Scientist: What is the target, and where does the binder sit?

Colleague: It is an acetyltransferase from Hahella, related to the histone acetyltransferase HPA2, and possibly just one domain of it. The site is mainly one helix, with nearby strands and loops, including the chain's end.

Scientist: The target sequence is: MNANTDVYFRESDDQSFAERVIRESMAEYFNKYEVEWTPERVSKYWGDHENYDIFYREEKVGVLRLAFDEEACIVRDMHVLPAYRNLGVGSQAIQRAFTAAWVRELPSVRLKTFVCNPSKNLYRRHGFALVDRKDNLILMEKKVD

The starting minibinder is: MRKLRFTRAELRRLAREFGPDFAFAVRAVISIADRDPDGRYVFTRSLNPELFDALLRVEERRA

Colleague: All structures and binding effects here come from computation, not measurement. Each trial edits the parent, the best binder so far.

Scientist: First, in the binder's first helix, Ala15 rests on the target's Trp102, while Arg16 hydrogen-bonds to the Val103 backbone and forms a salt bridge with Glu105. Tighter or looser binding after changing both to Lys?

Colleague: Much looser, by prediction, with no reliable pose. Lysine may crowd position 15 or fail to reproduce arginine's hydrogen bonding at 16.

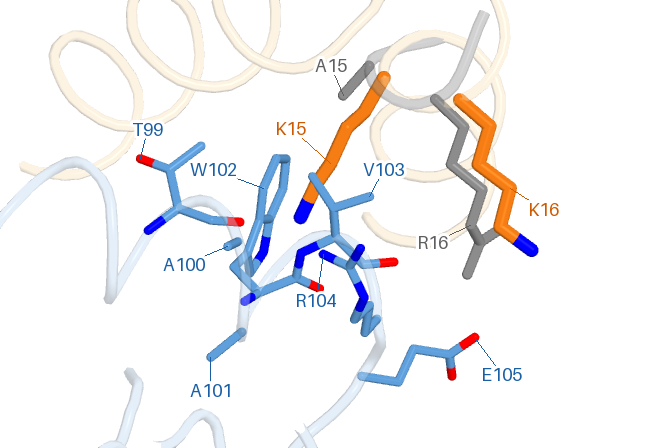
Ala15 to Lys and Arg16 to Lys, overlaid on the parent's pose near target Trp102, Val103 and Glu105, with old side chains gray, new ones orange and target residues blue. Here and below, any dashes link polar atoms that lie close in one sampled model; only those that persist from model to model count as bonds in the text.

Scientist: In the second helix, Pro20 grazes the target's Arg96 and Thr99, and Phe24 lies against Gln95. Is Pro20 to Gln with Phe24 to Thr neutral for binding?

Colleague: No, it's predicted to be detrimental, and the pose becomes uncertain. Losing proline's rigidity or phenylalanine's broad surface could be responsible.

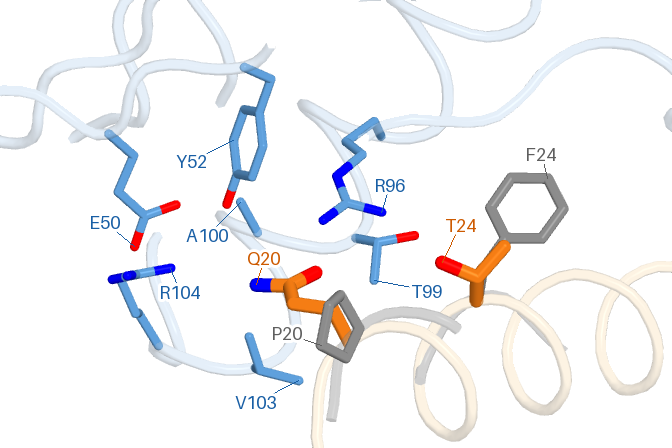
Pro20 to Gln and Phe24 to Thr, near target Arg96 and Thr99.

Scientist: Binder Asp21 forms a salt bridge with the target's Arg96. Would Asp21 to Val, with Phe24 to Leu beside Gln95, hurt binding?

Colleague: Yes, it's predicted to hurt badly, leaving no dependable pose. Neither replacement offers Arg96 a polar partner, which may explain it.

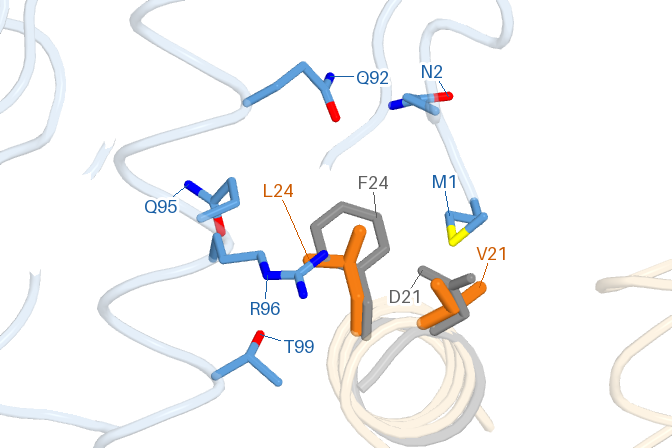
Asp21 to Val and Phe24 to Leu, near target Gln95 and Arg96.

Scientist: Arg8, in the first helix, touches the target's Trp102 and hydrogen-bonds to the Asp145 backbone. Tighter or looser after Arg8 to Ala with Phe24 to Trp?

Colleague: Looser, the prediction says, and the binder's placement is unclear. Alanine cannot make that hydrogen bond, and tryptophan may be too bulky beside Gln95.

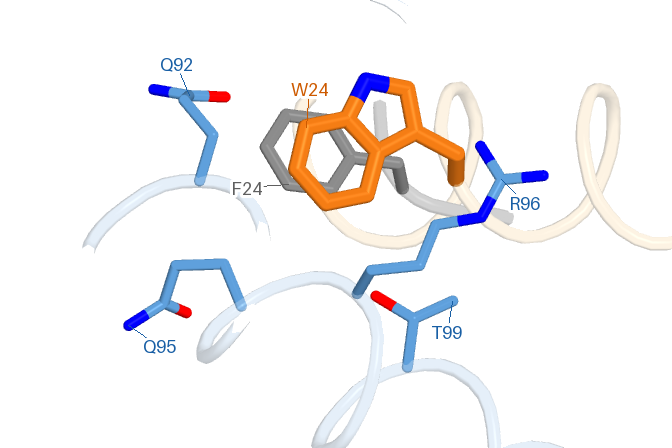
Phe24 to Trp, near target Gln95 and Arg96.

Scientist: Is Ala15 to Gly, beside target Trp102, neutral when paired with Glu50 to Val? Binder Glu50, in the third helix, has no steady contact.

Colleague: Yes, neutral as modelled, so the parent stays. Gly15 only brushes Val103, Val50 makes no lasting contact, and binder Arg27 picks up the target's Met1. Alanine's methyl group seems dispensable.

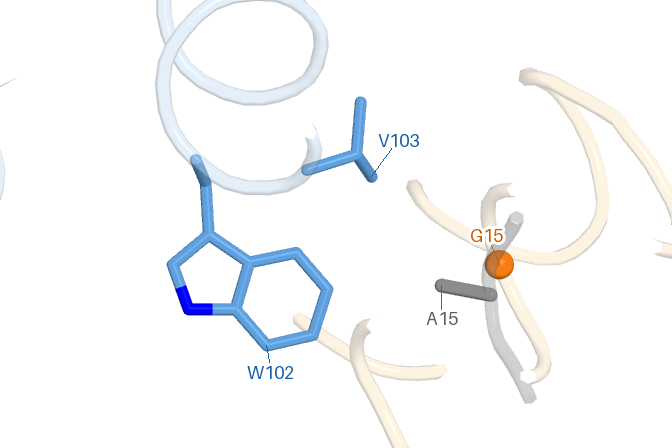
Ala15 to Gly, near target Trp102 and Val103.

Scientist: Arg27, in the second helix, hydrogen-bonds to the target's Gln95 and lies across Phe98, Thr99 and Trp102. Would Arg27 to Tyr hurt, along with Ser46 to Glu in a loop off the interface?

Colleague: No, it should help, actually, and this becomes the parent. Tyr27 drops the hydrogen bond but keeps the packing, and binder Leu11 now reaches Trp102. A ring plausibly suits this aromatic patch, though Glu46 could contribute without touching the target.

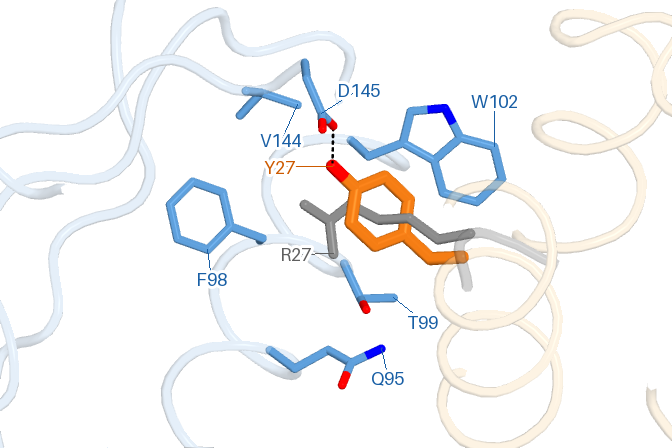
Arg27 to Tyr, near target Gln95, Phe98, Thr99 and Trp102.

Scientist: Leu11 now leans on Trp102 from the first helix, and binder Glu50 skims the target's Met1. Tighter or looser after Leu11 to Thr and Glu50 to Lys?

Colleague: Predicted looser. Thr11 still meets Trp102, and Lys50 has no steady contact. Smaller, more polar threonine may cover the ring less well, but the charge reversal could also matter.

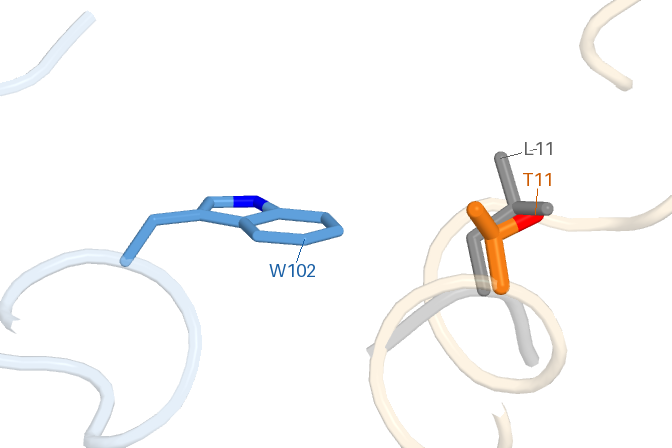
Leu11 to Thr, beside target Trp102.

Scientist: In the second helix, Ala25 touches the target's Met1 and Ile30 touches Trp102. Is Ala25 to Thr with Ile30 to Met neutral?

Colleague: No, it's predicted to be beneficial, and both carry forward. Met30 stays on Trp102, Thr25 only grazes Met1, and binder Val26 loses its Trp102 contact. Flexible methionine may fit the ring better, though the contacts show no clear gain.

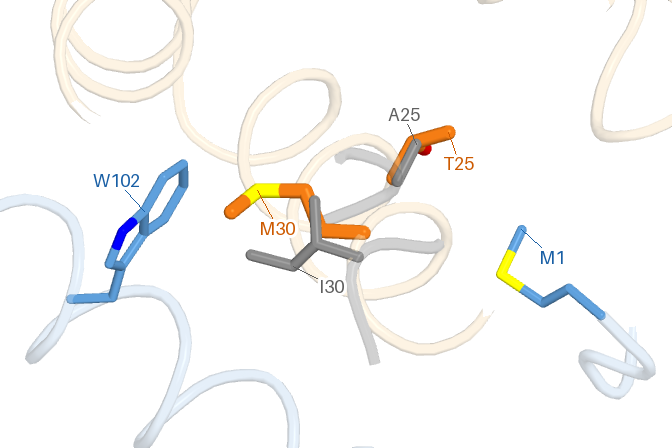
Ala25 to Thr and Ile30 to Met, near target Met1 and Trp102.

Scientist: Pro20 now brushes the target's Tyr52 and Arg96. Would Pro20 to Glu hurt, together with Met30 to Leu at Trp102?

Colleague: Yes, it's predicted to hurt a lot. Yet Glu20 gains a hydrogen bond to Tyr52 and a salt bridge with Arg96, Leu30 holds on to Trp102, and binder Val26 returns to it. Glu20 also approaches the target's own Glu50, so repulsion, lost proline rigidity or leucine's branching may outweigh the gains.

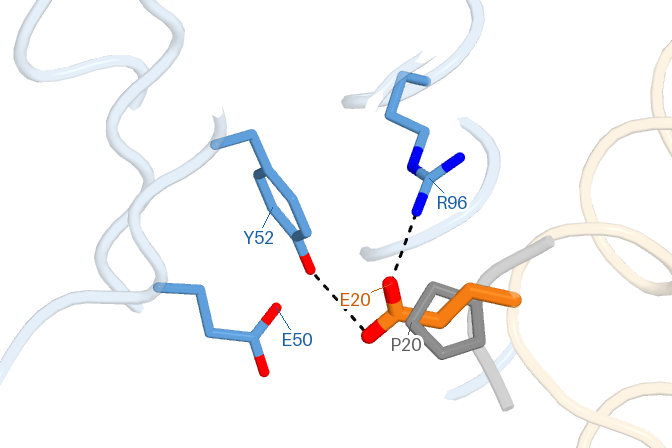
Pro20 to Glu, near target Glu50, Tyr52 and Arg96.

Scientist: Tyr27 covers the target's Phe98, Thr99 and Trp102, while loop residue Asp36 has no steady contact. Tighter or looser after Tyr27 to Leu and Asp36 to Gly?

Colleague: Far looser, as computed. Leu27 touches the same residues and Pro20 settles against Arg96, but binder Leu11 leaves Trp102 and Phe24 loses a contact with Arg96. Leucine may seat the helices differently, or glycine may loosen the loop.

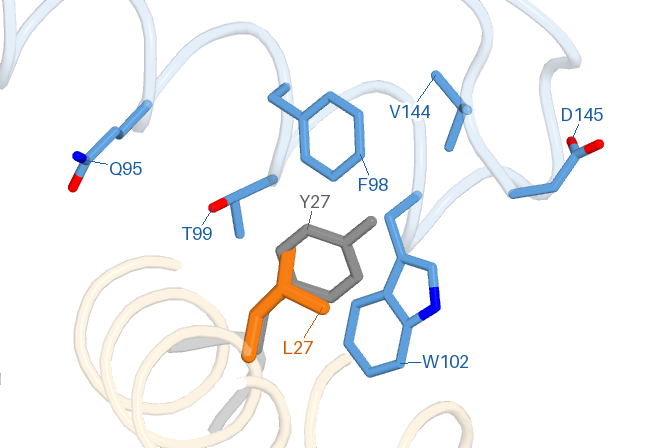
Tyr27 to Leu, near target Phe98, Thr99 and Trp102.

Scientist: Is Tyr27 to Leu neutral if paired instead with Leu11 to Phe, where leucine touches Trp102?

Colleague: No, it's predicted to be strongly detrimental, with no trustworthy pose. Both trials with Leu27 suffer, suggesting tyrosine matters, though neither isolates it.

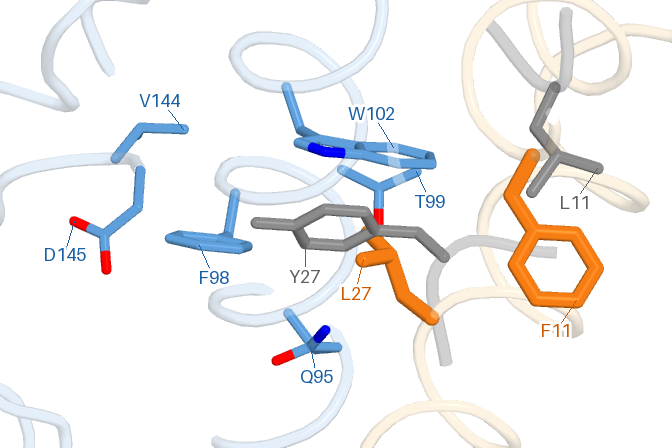
Tyr27 to Leu and Leu11 to Phe, near target Phe98 and Trp102.

Scientist: Would Arg8 to Lys with Asp21 to Arg hurt? Those residues hold the target's Asp145 backbone and Arg96, respectively.

Colleague: Yes, the predicted harm is large. Lys8 keeps the hydrogen bond and binder Val26 regains Trp102, but Arg21 hardly reaches Arg96. Replacing a salt bridge with like charges is the likelier cause.

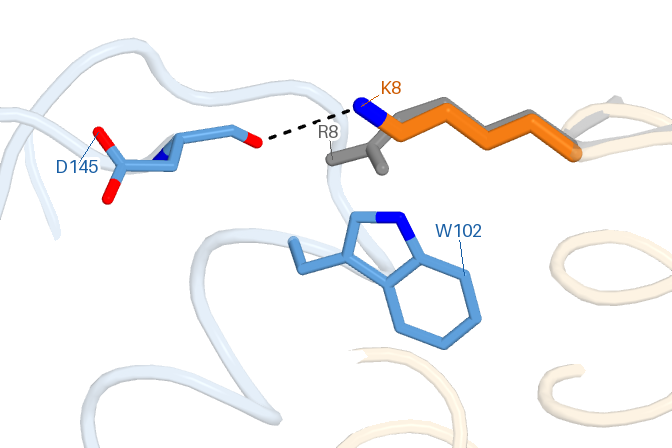
Arg8 to Lys, near target Trp102 and Asp145.

Scientist: Ala23, in the second helix, lightly touches the target's Thr99, Trp102 and Val103. Tighter or looser after Ala23 to Phe, with Tyr27 to Trp on the aromatic patch?

Colleague: Much looser in the prediction, and no pose is convincing. The enlarged side chains, a helical turn apart, may overfill the space.

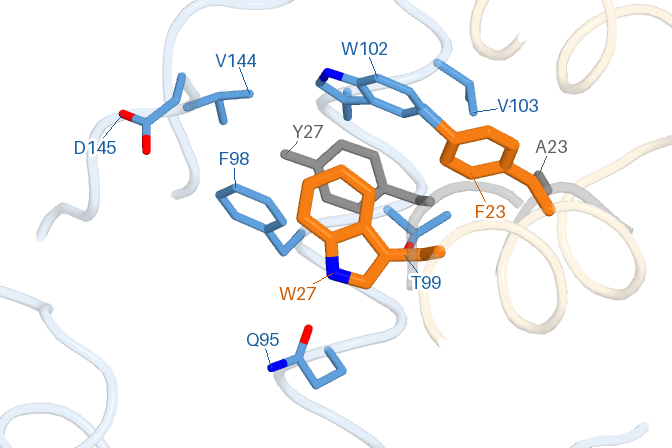
Ala23 to Phe and Tyr27 to Trp, near target Phe98, Thr99, Trp102 and Val103.

Scientist: Asp21 pairs with the target's Arg96, and Phe24 rests on Gln95 and Arg96. Is Asp21 to Asn with Phe24 to Glu neutral?

Colleague: Yes, predicted neutral, so the parent stands. Asn21 hydrogen-bonds to Arg96, while Glu24 takes over the salt bridge and touches Gln95 and Thr99. Binder Tyr27 trades Thr99 for a hydrogen bond to the Asp145 backbone. Apparently the negative charge can move.

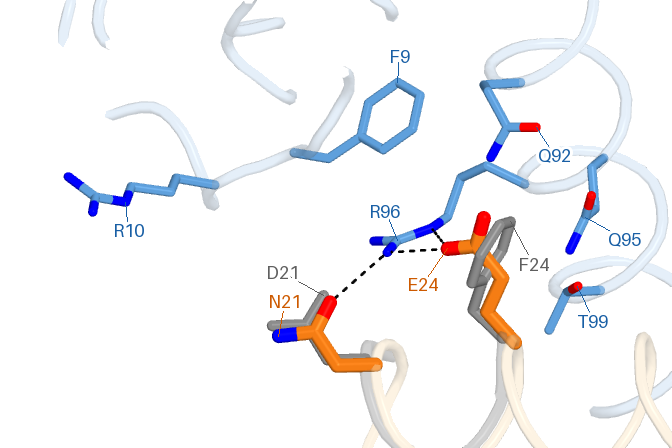
Asp21 to Asn and Phe24 to Glu, near target Gln95, Arg96 and Thr99.

Scientist: Arg13, in the first helix, has no steady contact, and Ala28, in the second, skims the target's Met1 and Gln95. Would Arg13 to Ala with Ala28 to Thr hurt?

Colleague: No, it should help, and this is the new parent. Thr28 hydrogen-bonds to Gln95, binder Arg16 regains packing against Val103, and Ala13 stays off the target. The new hydroxyl is a plausible reason, though the edits come together.

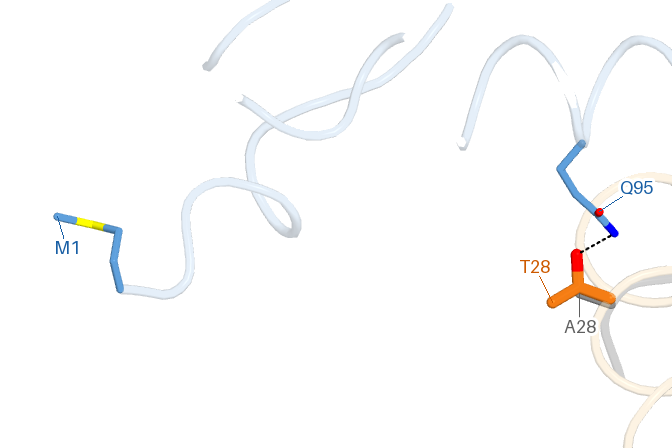
Ala28 to Thr, near target Met1 and Gln95.

Scientist: At the binder's tail, neither Arg61 nor Ala63 has a steady contact. Tighter or looser after Arg61 to Ala and Ala63 to Gln?

Colleague: Neither, really, by prediction. Both remain off the interface, which probably explains it, and the parent is kept.

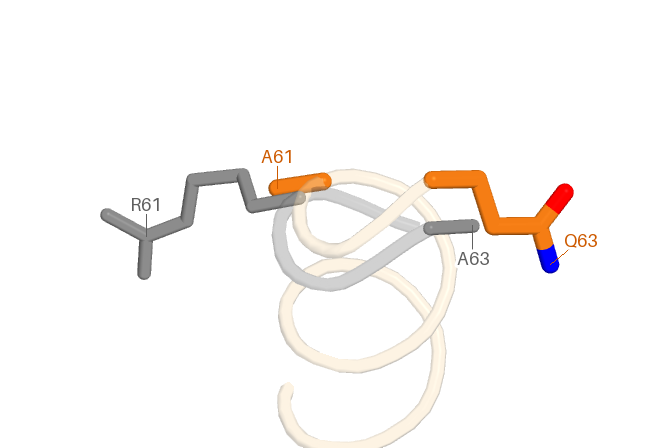
Arg61 to Ala and Ala63 to Gln, with no target residue close enough to draw.

Scientist: Which design comes out best?

Colleague: That parent, carrying Ala13, Thr25, Tyr27, Thr28, Met30 and Glu46. It is predicted to bind far better than the start, with a confidently modelled interface.

Its sequence is: MRKLRFTRAELRALAREFGPDFAFTVYTVMSIADRDPDGRYVFTRELNPELFDALLRVEERRA

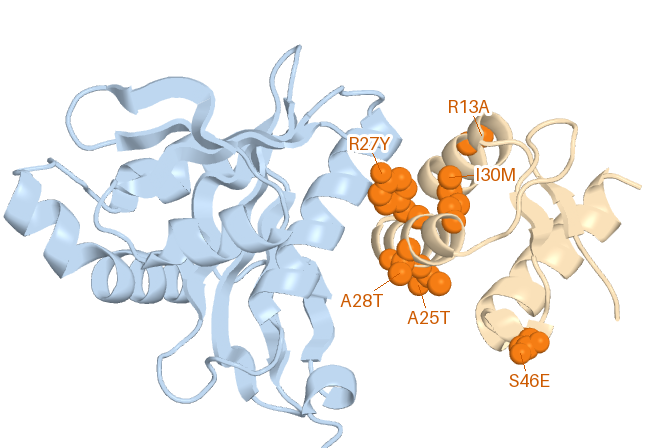
The final complex, with the target pale blue, the binder pale orange and side chains that differ from the start as orange spheres.

Scientist: So what does this target want from a binder?

Colleague: The predictions favor surrounding the target's Trp102 with well-fitted, largely nonpolar side chains: Leu11, a small residue at 15, Met30, and Tyr27, which also covers Phe98 and Thr99.

Polar contacts frame that patch. Binder Arg8 reaches the Asp145 backbone, while Arg12 and Arg16 bond to the Trp102 and Val103 backbones and pair with Glu105. The target's Gln95 suits a small hydrogen-bonding partner such as Thr28. Its Arg96 appears to want an acid, either Asp21 alongside Phe24, or Glu24 alongside Asn21.

Since every edit comes paired, the warnings are tentative. The predictions favor keeping Pro20 and avoiding extra bulk at 15 and 23, leucine or tryptophan at 27, and a greasy or positive residue at 21.